The surface this binder covers on the bacterial beta-hydroxyacyl-(acyl-carrier-protein) dehydratase FabA/FabZ is a patchwork of short helices, loops and the edge of a strand, with aromatic and aliphatic side chains lying beside exposed backbone. The binder is a helical miniprotein of 64 residues. All structures and changes in binding described here are computed, and none has been measured.

The target sequence: MNDVKAYIPHREPFLFVDEIIEMDDKSIKTKKYIAPGEYFFKGHYPGYPVMPGVLMCEAMMQSGAILIAHCQNKDLLSNVPVVSKINNVKFKNMVLPESTIEMHVELTDKISSAYYLKGKAFVNSKVVVSMDFACALVNKGEDT

The starting binder: GEEEEGGRVMAEFDDKLQAALAKDDRKALEALYKEAEEIGKSDNKLVRQVAALVKRFISMVLNN

Folding the sequences together gives this model.
């Protein structure tokens, strides 16, 4: 689905959302197939390739950014949702090659210009990671 | 190649990050940030990108 690239600026090899499954004003569900040829499996987990947990978090944050961009109904090139804080990261289960990870993210609060989100990601209906995070909006040129 | 080195670097940082998070070890996170700064000087573009991702992640956890 090409709709993802319309919402966020991330591109390969650091684009971790294939498709938006569902989305409304408060929540989003996305998915990503974790191909066995991904660079992050190369070189070293002899006998047991596992997706890095930090990349599970990245997939979650990209999903949250899509939701915030959608809720704003604004020019994505002018303002970019940027995660500013992460809390309560819990890694529950490993993600193996050829898994599909589903990110379920909900907007829990908006206080001033900050958006607060909660997320869980699943493989085969089991939680692999959960986290809380906050996003702020920045003009595209301000992060340079 | 570049992908093999990028994958190795990603794996090493992720292992250390998960261990530091499990122990709520802020000093370990700060040390990992400094390691990522040094690795970010690599000639390998993928390694630089991994280092940048790790630095950003640590910053968001430490809320700096």
């Amino acid at each position: 689905m090409n709709d993802v690239k319309a919402y966020i600026p991330h591109r390969e090899p650091f684009l971790f959302v294939d498709e938006i499954i569902e989305m409304d004003d408060k929540s989003i569900k996305t998915k990503k197939y974790i191909a066995p040829g991904e660079y992050f499996f190369k070189g070293h987990y002899p006998g047991y390739p596992v997706m890095p947990g930090v990349l599970m978090c990245e997939a979650m944050m990209q999903s949250g950014a899509i939701l915030i961009a959608h809720c704003q109904n604004k020019d994505l090139l002018s303002n970019v949702p940027v995660v500013s804080k992460i809390n309560n990261v819990k890694f529950k289960n490993m993600v193996l090659p050829e898994s599909t990870i589903e990110m379920h993210v909900e907007l829990t609060d908006k206080i001033s210009s900050a958006y607060y989100l909660k997320g869980k990601a699943f493989v085969n209906s089991k939680v692999v990671v959960s986290m809380d995070f906050a996003c702020a909006l920045v003009n595209k040129g301000e992060d340079t | 190649g570049e992908e093999e080195e990028g994958g190795r670097v990603m794996a090493e940082f992720d292992d250390k990050l998960q261990a530091a998070l499990a122990k709520d070890d802020r000093k370990a996170l700060e040390a990992l940030y400094k390691e990522a700064e040094e690795i970010g000087k690599s000639d390998n573009k993928l390694v630089r990108q991994v280092a940048a991702l790790v630095k950003r992640f640590i910053s968001m956890v430490l809320n700096n």

The binder's first helix runs past the target's Tyr39, Lys42, Tyr45, Pro52, Val54 and Phe91. Its third helix stretches from the target's Phe14 across Val54 and Leu55 to the strand holding Val83 through Ile86. Each variant is compared with the template, meaning the best design so far, and every substitution is in the binder.

Basically, M60L pushes predicted binding nowhere. Met60, late in the third helix, lies against the target's Met61 and the strand from Val83 to Ile86, and makes a backbone-to-backbone hydrogen bond with Ile86. The shorter leucine keeps all of this except Met61, so that contact appears dispensable. The template is unchanged.

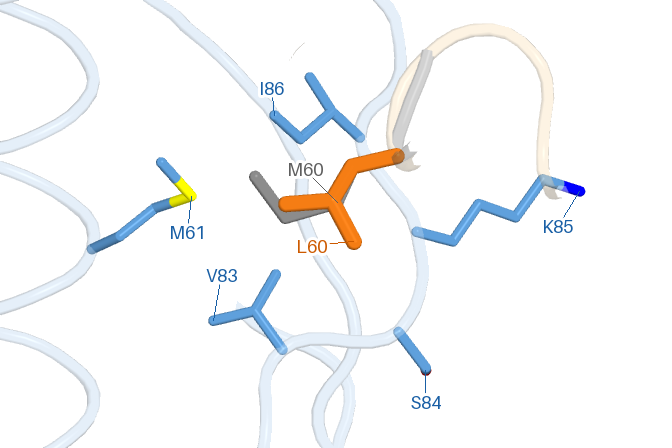
M60L beside the target's Met61 and Val83 through Ile86, with the old side chain in gray, the new one in orange and target residues in blue. Dashes in these pictures mark polar contacts in a single prediction; the text counts only contacts that most of the models share.

The short version for R56E: likely worse binding. Neither arginine nor glutamate at this third-helix position holds a lasting contact with the target. The target's Glu58 is nearby, though, so trading a positive charge for a negative one may turn attraction into repulsion. Arg56 stays.

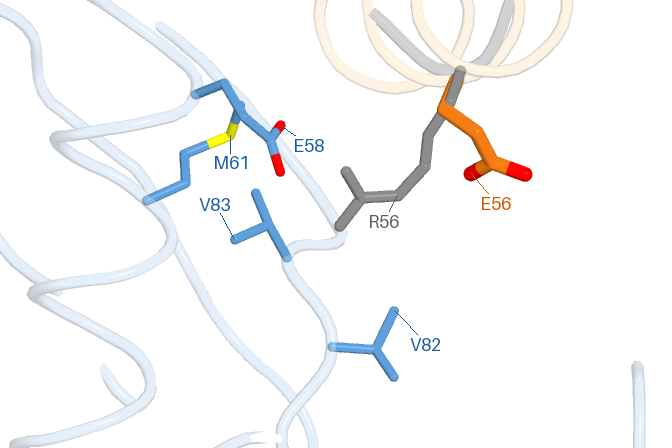
R56E with the target's Glu58, Met61, Val82 and Val83.

Now, when it comes to R56M, predicted binding gets worse. Methionine also finds no stable partner, and the binder's Met60 loses touch with the target's Met61. Since a neutral replacement suffers too, repulsion cannot be the whole story. Arginine's positive charge may itself help, although direct contacts do not show it, and the template keeps it.

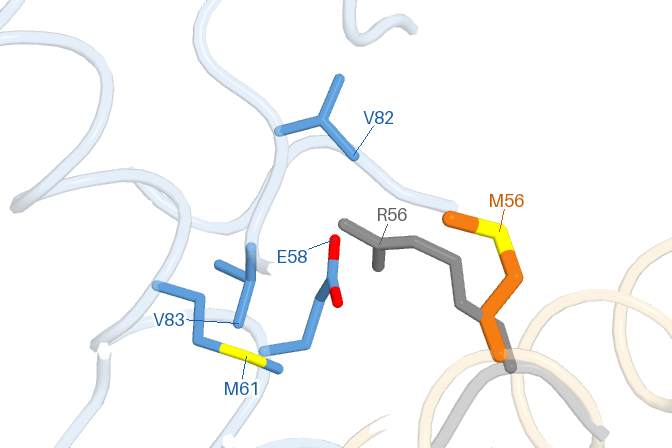
R56M with the target's Glu58, Met61, Val82 and Val83.

Per the model, N63S probably leaves recognition of the target intact. Near the binder's C-terminus, Asn63 rests against the target's Lys85, whereas serine hydrogen-bonds to the backbone of Ser84. One modest interaction seems to replace another, and the substitution is not adopted.

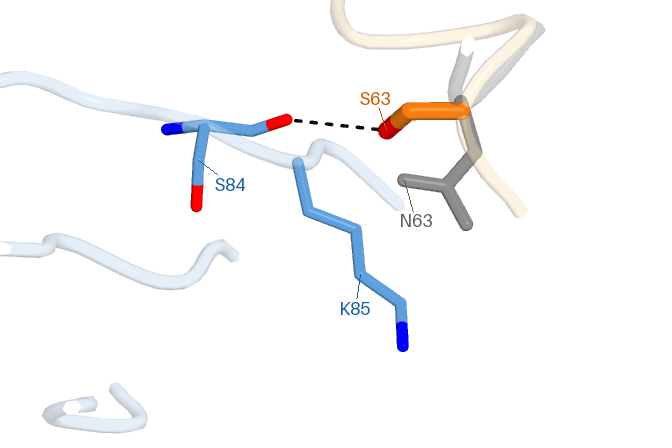
N63S next to the target's Ser84 and Lys85.

Q18E leaves modelled binding essentially unchanged. Gln18, in the first helix, leans on the target's Phe91. Glutamate does the same and adds a hydrogen bond to the backbone of Gly53, while the binder's Met10 picks up the target's Val54. The cost of drawing a charged group out of water may cancel these gains. Gln18 remains.

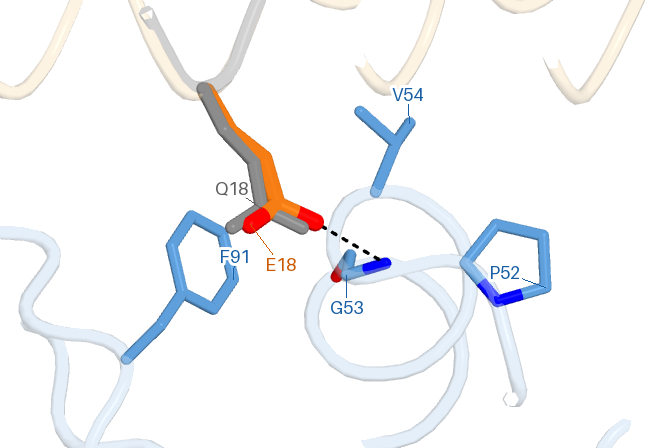
Q18E with the target's Pro52, Gly53, Val54 and Phe91.

Basically, Q49W pushes predicted binding downward. Gln49, in the third helix, touches only the target's Phe14. Tryptophan reaches Phe16, Tyr39 and Leu55 as well, but the binder's Leu53 loses its own contact with Phe14. The large ring plausibly crowds a spot that was already well fitted, and it is dropped.

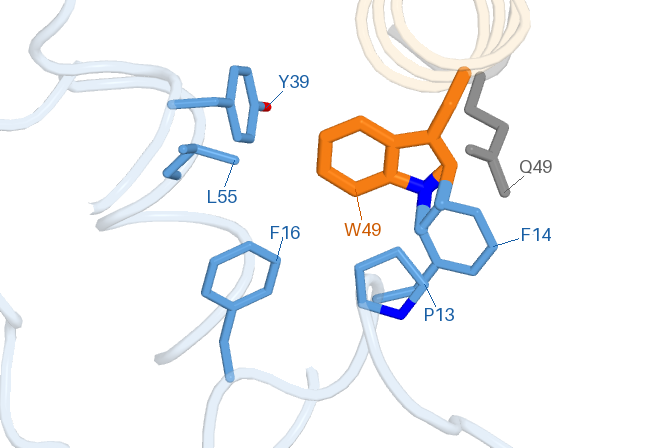
Q49W among the target's Pro13, Phe14, Phe16, Tyr39 and Leu55.

The short version for F57M: binding is likely weaker. Phe57, in the third helix, sits against the target's Val54, Cys57 and Ile86, and methionine meets the same residues. Elsewhere, the binder's Met10 gains the target's Val54 while its Val50 loses Tyr39. A flexible chain probably fills this hydrophobic patch less well than a broad, rigid ring, so Phe57 is kept.

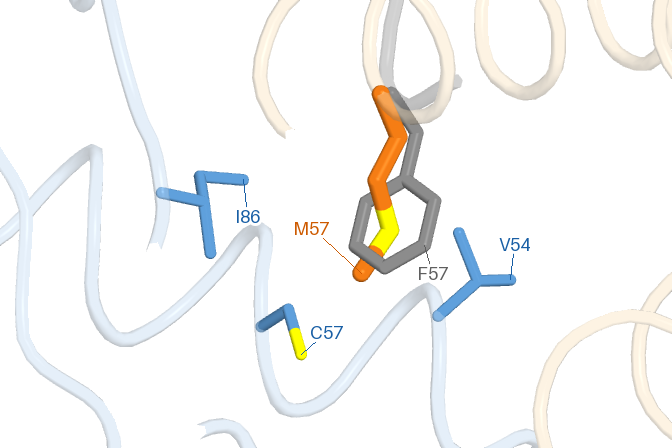
F57M against the target's Val54, Cys57 and Ile86.

Now, with D14N, predicted binding gets better. Asp14, in the first helix, lies against the target's Pro52 and Val54 and hydrogen-bonds to the backbone of Gly53 and Val54. Asparagine preserves all of that and adds a hydrogen bond to His44. Its neighbors adjust too: the binder's Asp15 bonds to His44, Gln18 bonds to the Gly53 backbone, and Met10 gains Val54 as Leu53 lets go of it. A neutral amide can both donate and accept hydrogen bonds and is cheaper to bury than a carboxylate, which may explain the gain. This variant becomes the template.

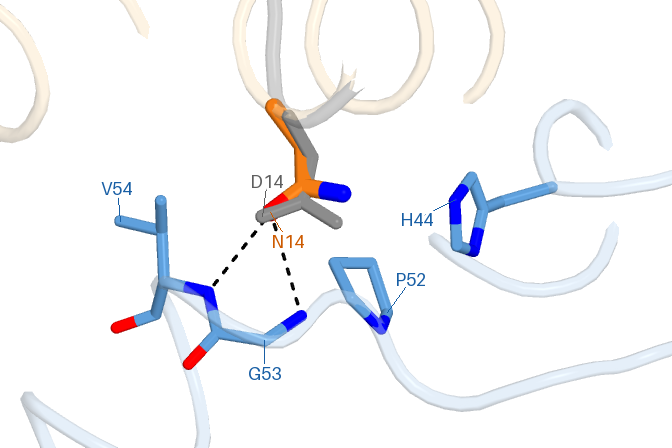
D14N with the target's His44, Pro52, Gly53 and Val54.

Per the model, Q18E on this new template probably makes no difference to recognition. Glutamine now already bonds to the target's Gly53 backbone and touches Phe91, so glutamate merely repeats its work. A new contact between the binder's Glu4 and the target's Lys42 brings no clear benefit, and Gln18 stays.

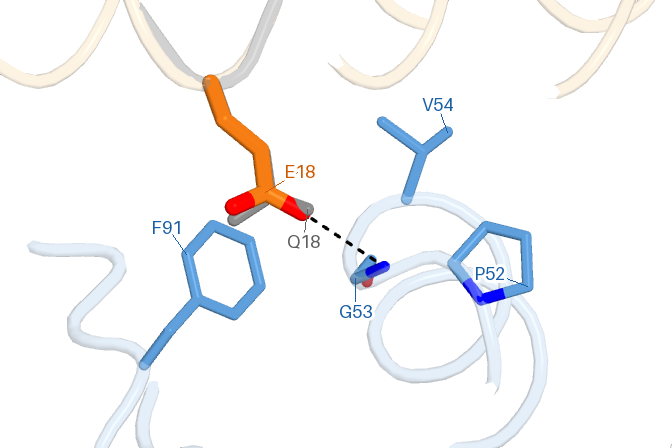
Q18E in the Asn14 template, with the target's Pro52, Gly53, Val54 and Phe91.

G7R is predicted to weaken binding sharply. Gly7, in the first helix, only grazes the target's Tyr39, Phe40 and Gly43. Arginine presses against Tyr39 and Phe40, but the binder's Glu3 loses Tyr39 and Lys42, and Ala11 loses Gly43, although Leu53 regains Val54. The likely reading is that glycine lets the helix lie close, while a long side chain wedges it away. Gly7 is retained.

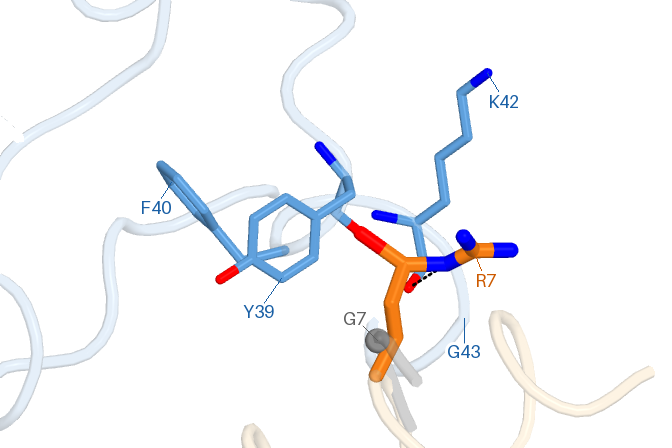
G7R facing the target's Tyr39, Phe40, Lys42 and Gly43.

Basically, R8K moves predicted binding neither up nor down. Arginine and lysine both just brush the target's Gly43 from the first helix. Swapping one long, positive side chain for another at the fringe seems to matter little, and the template stands.

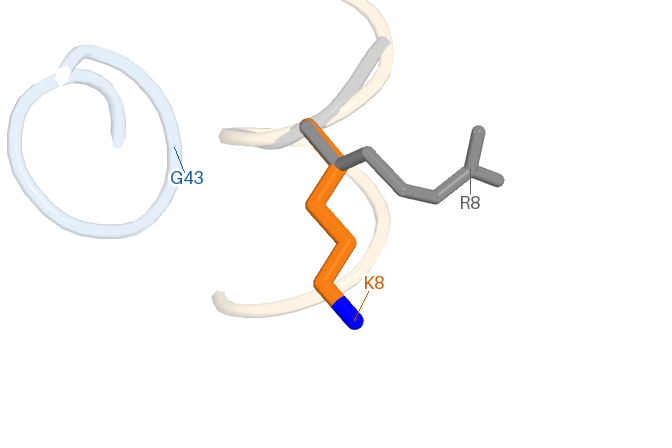
R8K near the target's Gly43.

The short version for F57R: likely far worse binding. The model cannot place this variant on the target with any certainty, so there are no new contacts to trust. Phenylalanine covers the target's Val54, Cys57 and Ile86, and a charged group would presumably be very costly in such greasy surroundings. As with methionine, the ring is preferred and stays.

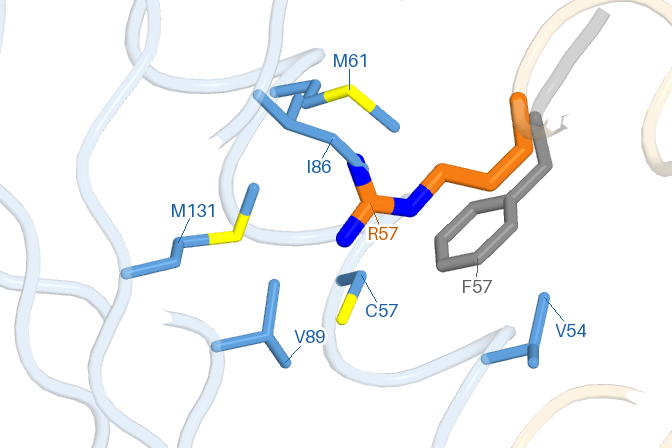
F57R laid onto the template's pose, with the target's Val54, Cys57, Met61, Ile86, Val89 and Met131.

Now, when it comes to Q49E, modelled binding gets worse. Glutamate touches the target's Phe14 just as glutamine does, so the contacts do not explain the drop. A negative charge may be unwelcome against an aromatic ring. With tryptophan also faring worse, a neutral side chain of moderate size looks best, and Gln49 remains.

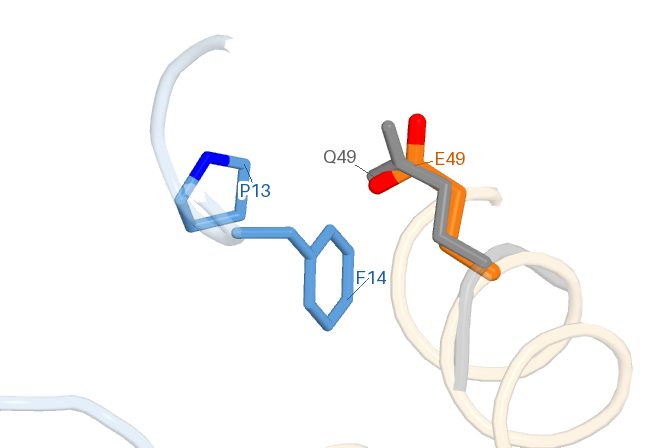
Q49E beside the target's Pro13 and Phe14.

Per the model, L46K probably impairs recognition severely. Leu46, early in the third helix, bridges the target's Phe14 and Tyr39, while lysine holds only Tyr39. The damage extends to the first helix, where the binder's Glu3 loses Lys42 and Met10 loses Tyr39 and Val54. This suggests that leucine is a hydrophobic anchor helping to seat both helices, and it is kept.

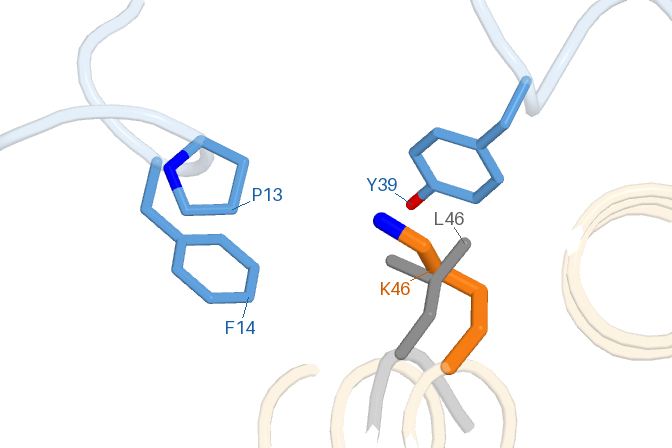
L46K with the target's Pro13, Phe14 and Tyr39.

M60A strengthens predicted binding. Alanine gives up methionine's contacts with the target's Met61, Val83 and Ser84, but keeps Lys85, Ile86 and the backbone hydrogen bond to Ile86. Lost contacts alone cannot explain a gain. Perhaps a small, helix-friendly residue sits more comfortably against the strand, which would fit the still bulky leucine making no difference earlier. This variant becomes the template.

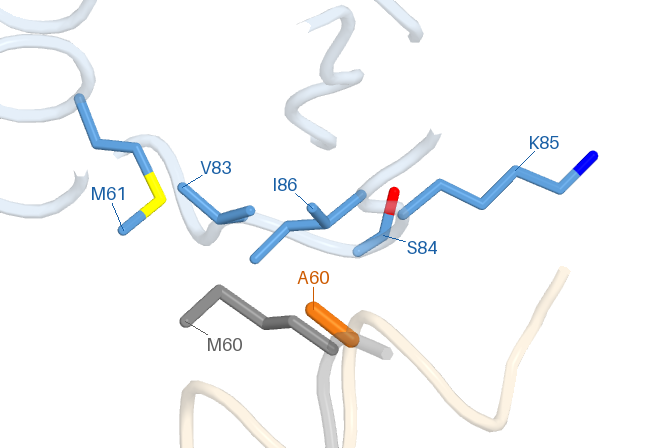
M60A with the target's Met61 and Val83 through Ile86.

Basically, N63S on the Ala60 template leaves predicted binding where it was. Asparagine here already hydrogen-bonds to the target's Ser84 backbone, and serine does likewise. The binder's Asn64 gains a bond to the Ile86 backbone without an evident payoff, so Asn63 stays.

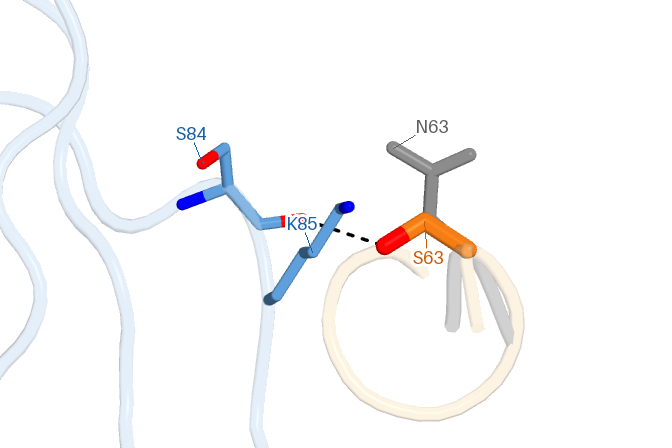
N63S in the Ala60 template, next to the target's Ser84 and Lys85.

The best design overall carries D14N and M60A. It is predicted to bind better than the starting binder, and its interface is modelled with confidence. The bond from its Asn14 to the target's His44 is absent from this final structure, while the bonds to the Gly53 and Val54 backbone persist.

The final binder: GEEEEGGRVMAEFNDKLQAALAKDDRKALEALYKEAEEIGKSDNKLVRQVAALVKRFISAVLNN

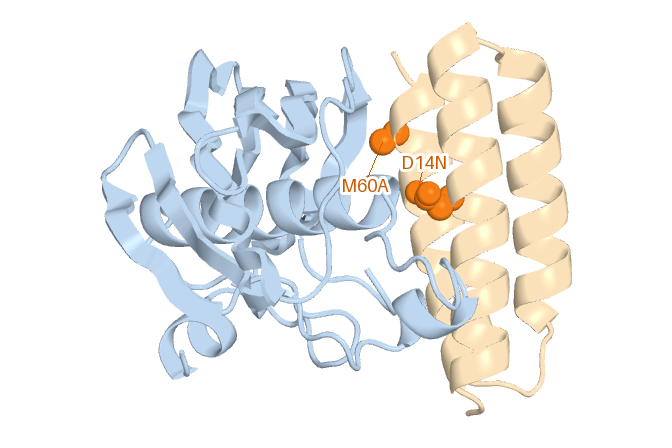
The final complex, with the target in pale blue, the binder in pale orange and the side chains that differ from the start as orange spheres.

For this target, the predictions favor a binder with firm hydrophobic anchors: leucine at position 46 against the target's Phe14 and Tyr39, and an aromatic ring at 57 against Val54, Cys57 and Ile86. The binder's Met10, Val50 and Leu53 fill out that surface, though they were never varied. Position 14 does better with a neutral amide than an acid for bonding to the target's Gly53 and Val54 backbone. Small residues are favored where the binder comes close, with glycine at 7 and alanine at 60 beside the backbone bond to Ile86. Glutamine is preferred at 49, and so is arginine at 56 despite its lack of a stable contact, while 8, 18 and 63 tolerate the conservative swaps tried. The things to avoid are charge at 46, 49 or 57, a flexible chain in place of the ring at 57, loss of the arginine at 56, and bulk at 7 or 49, even when it adds contacts.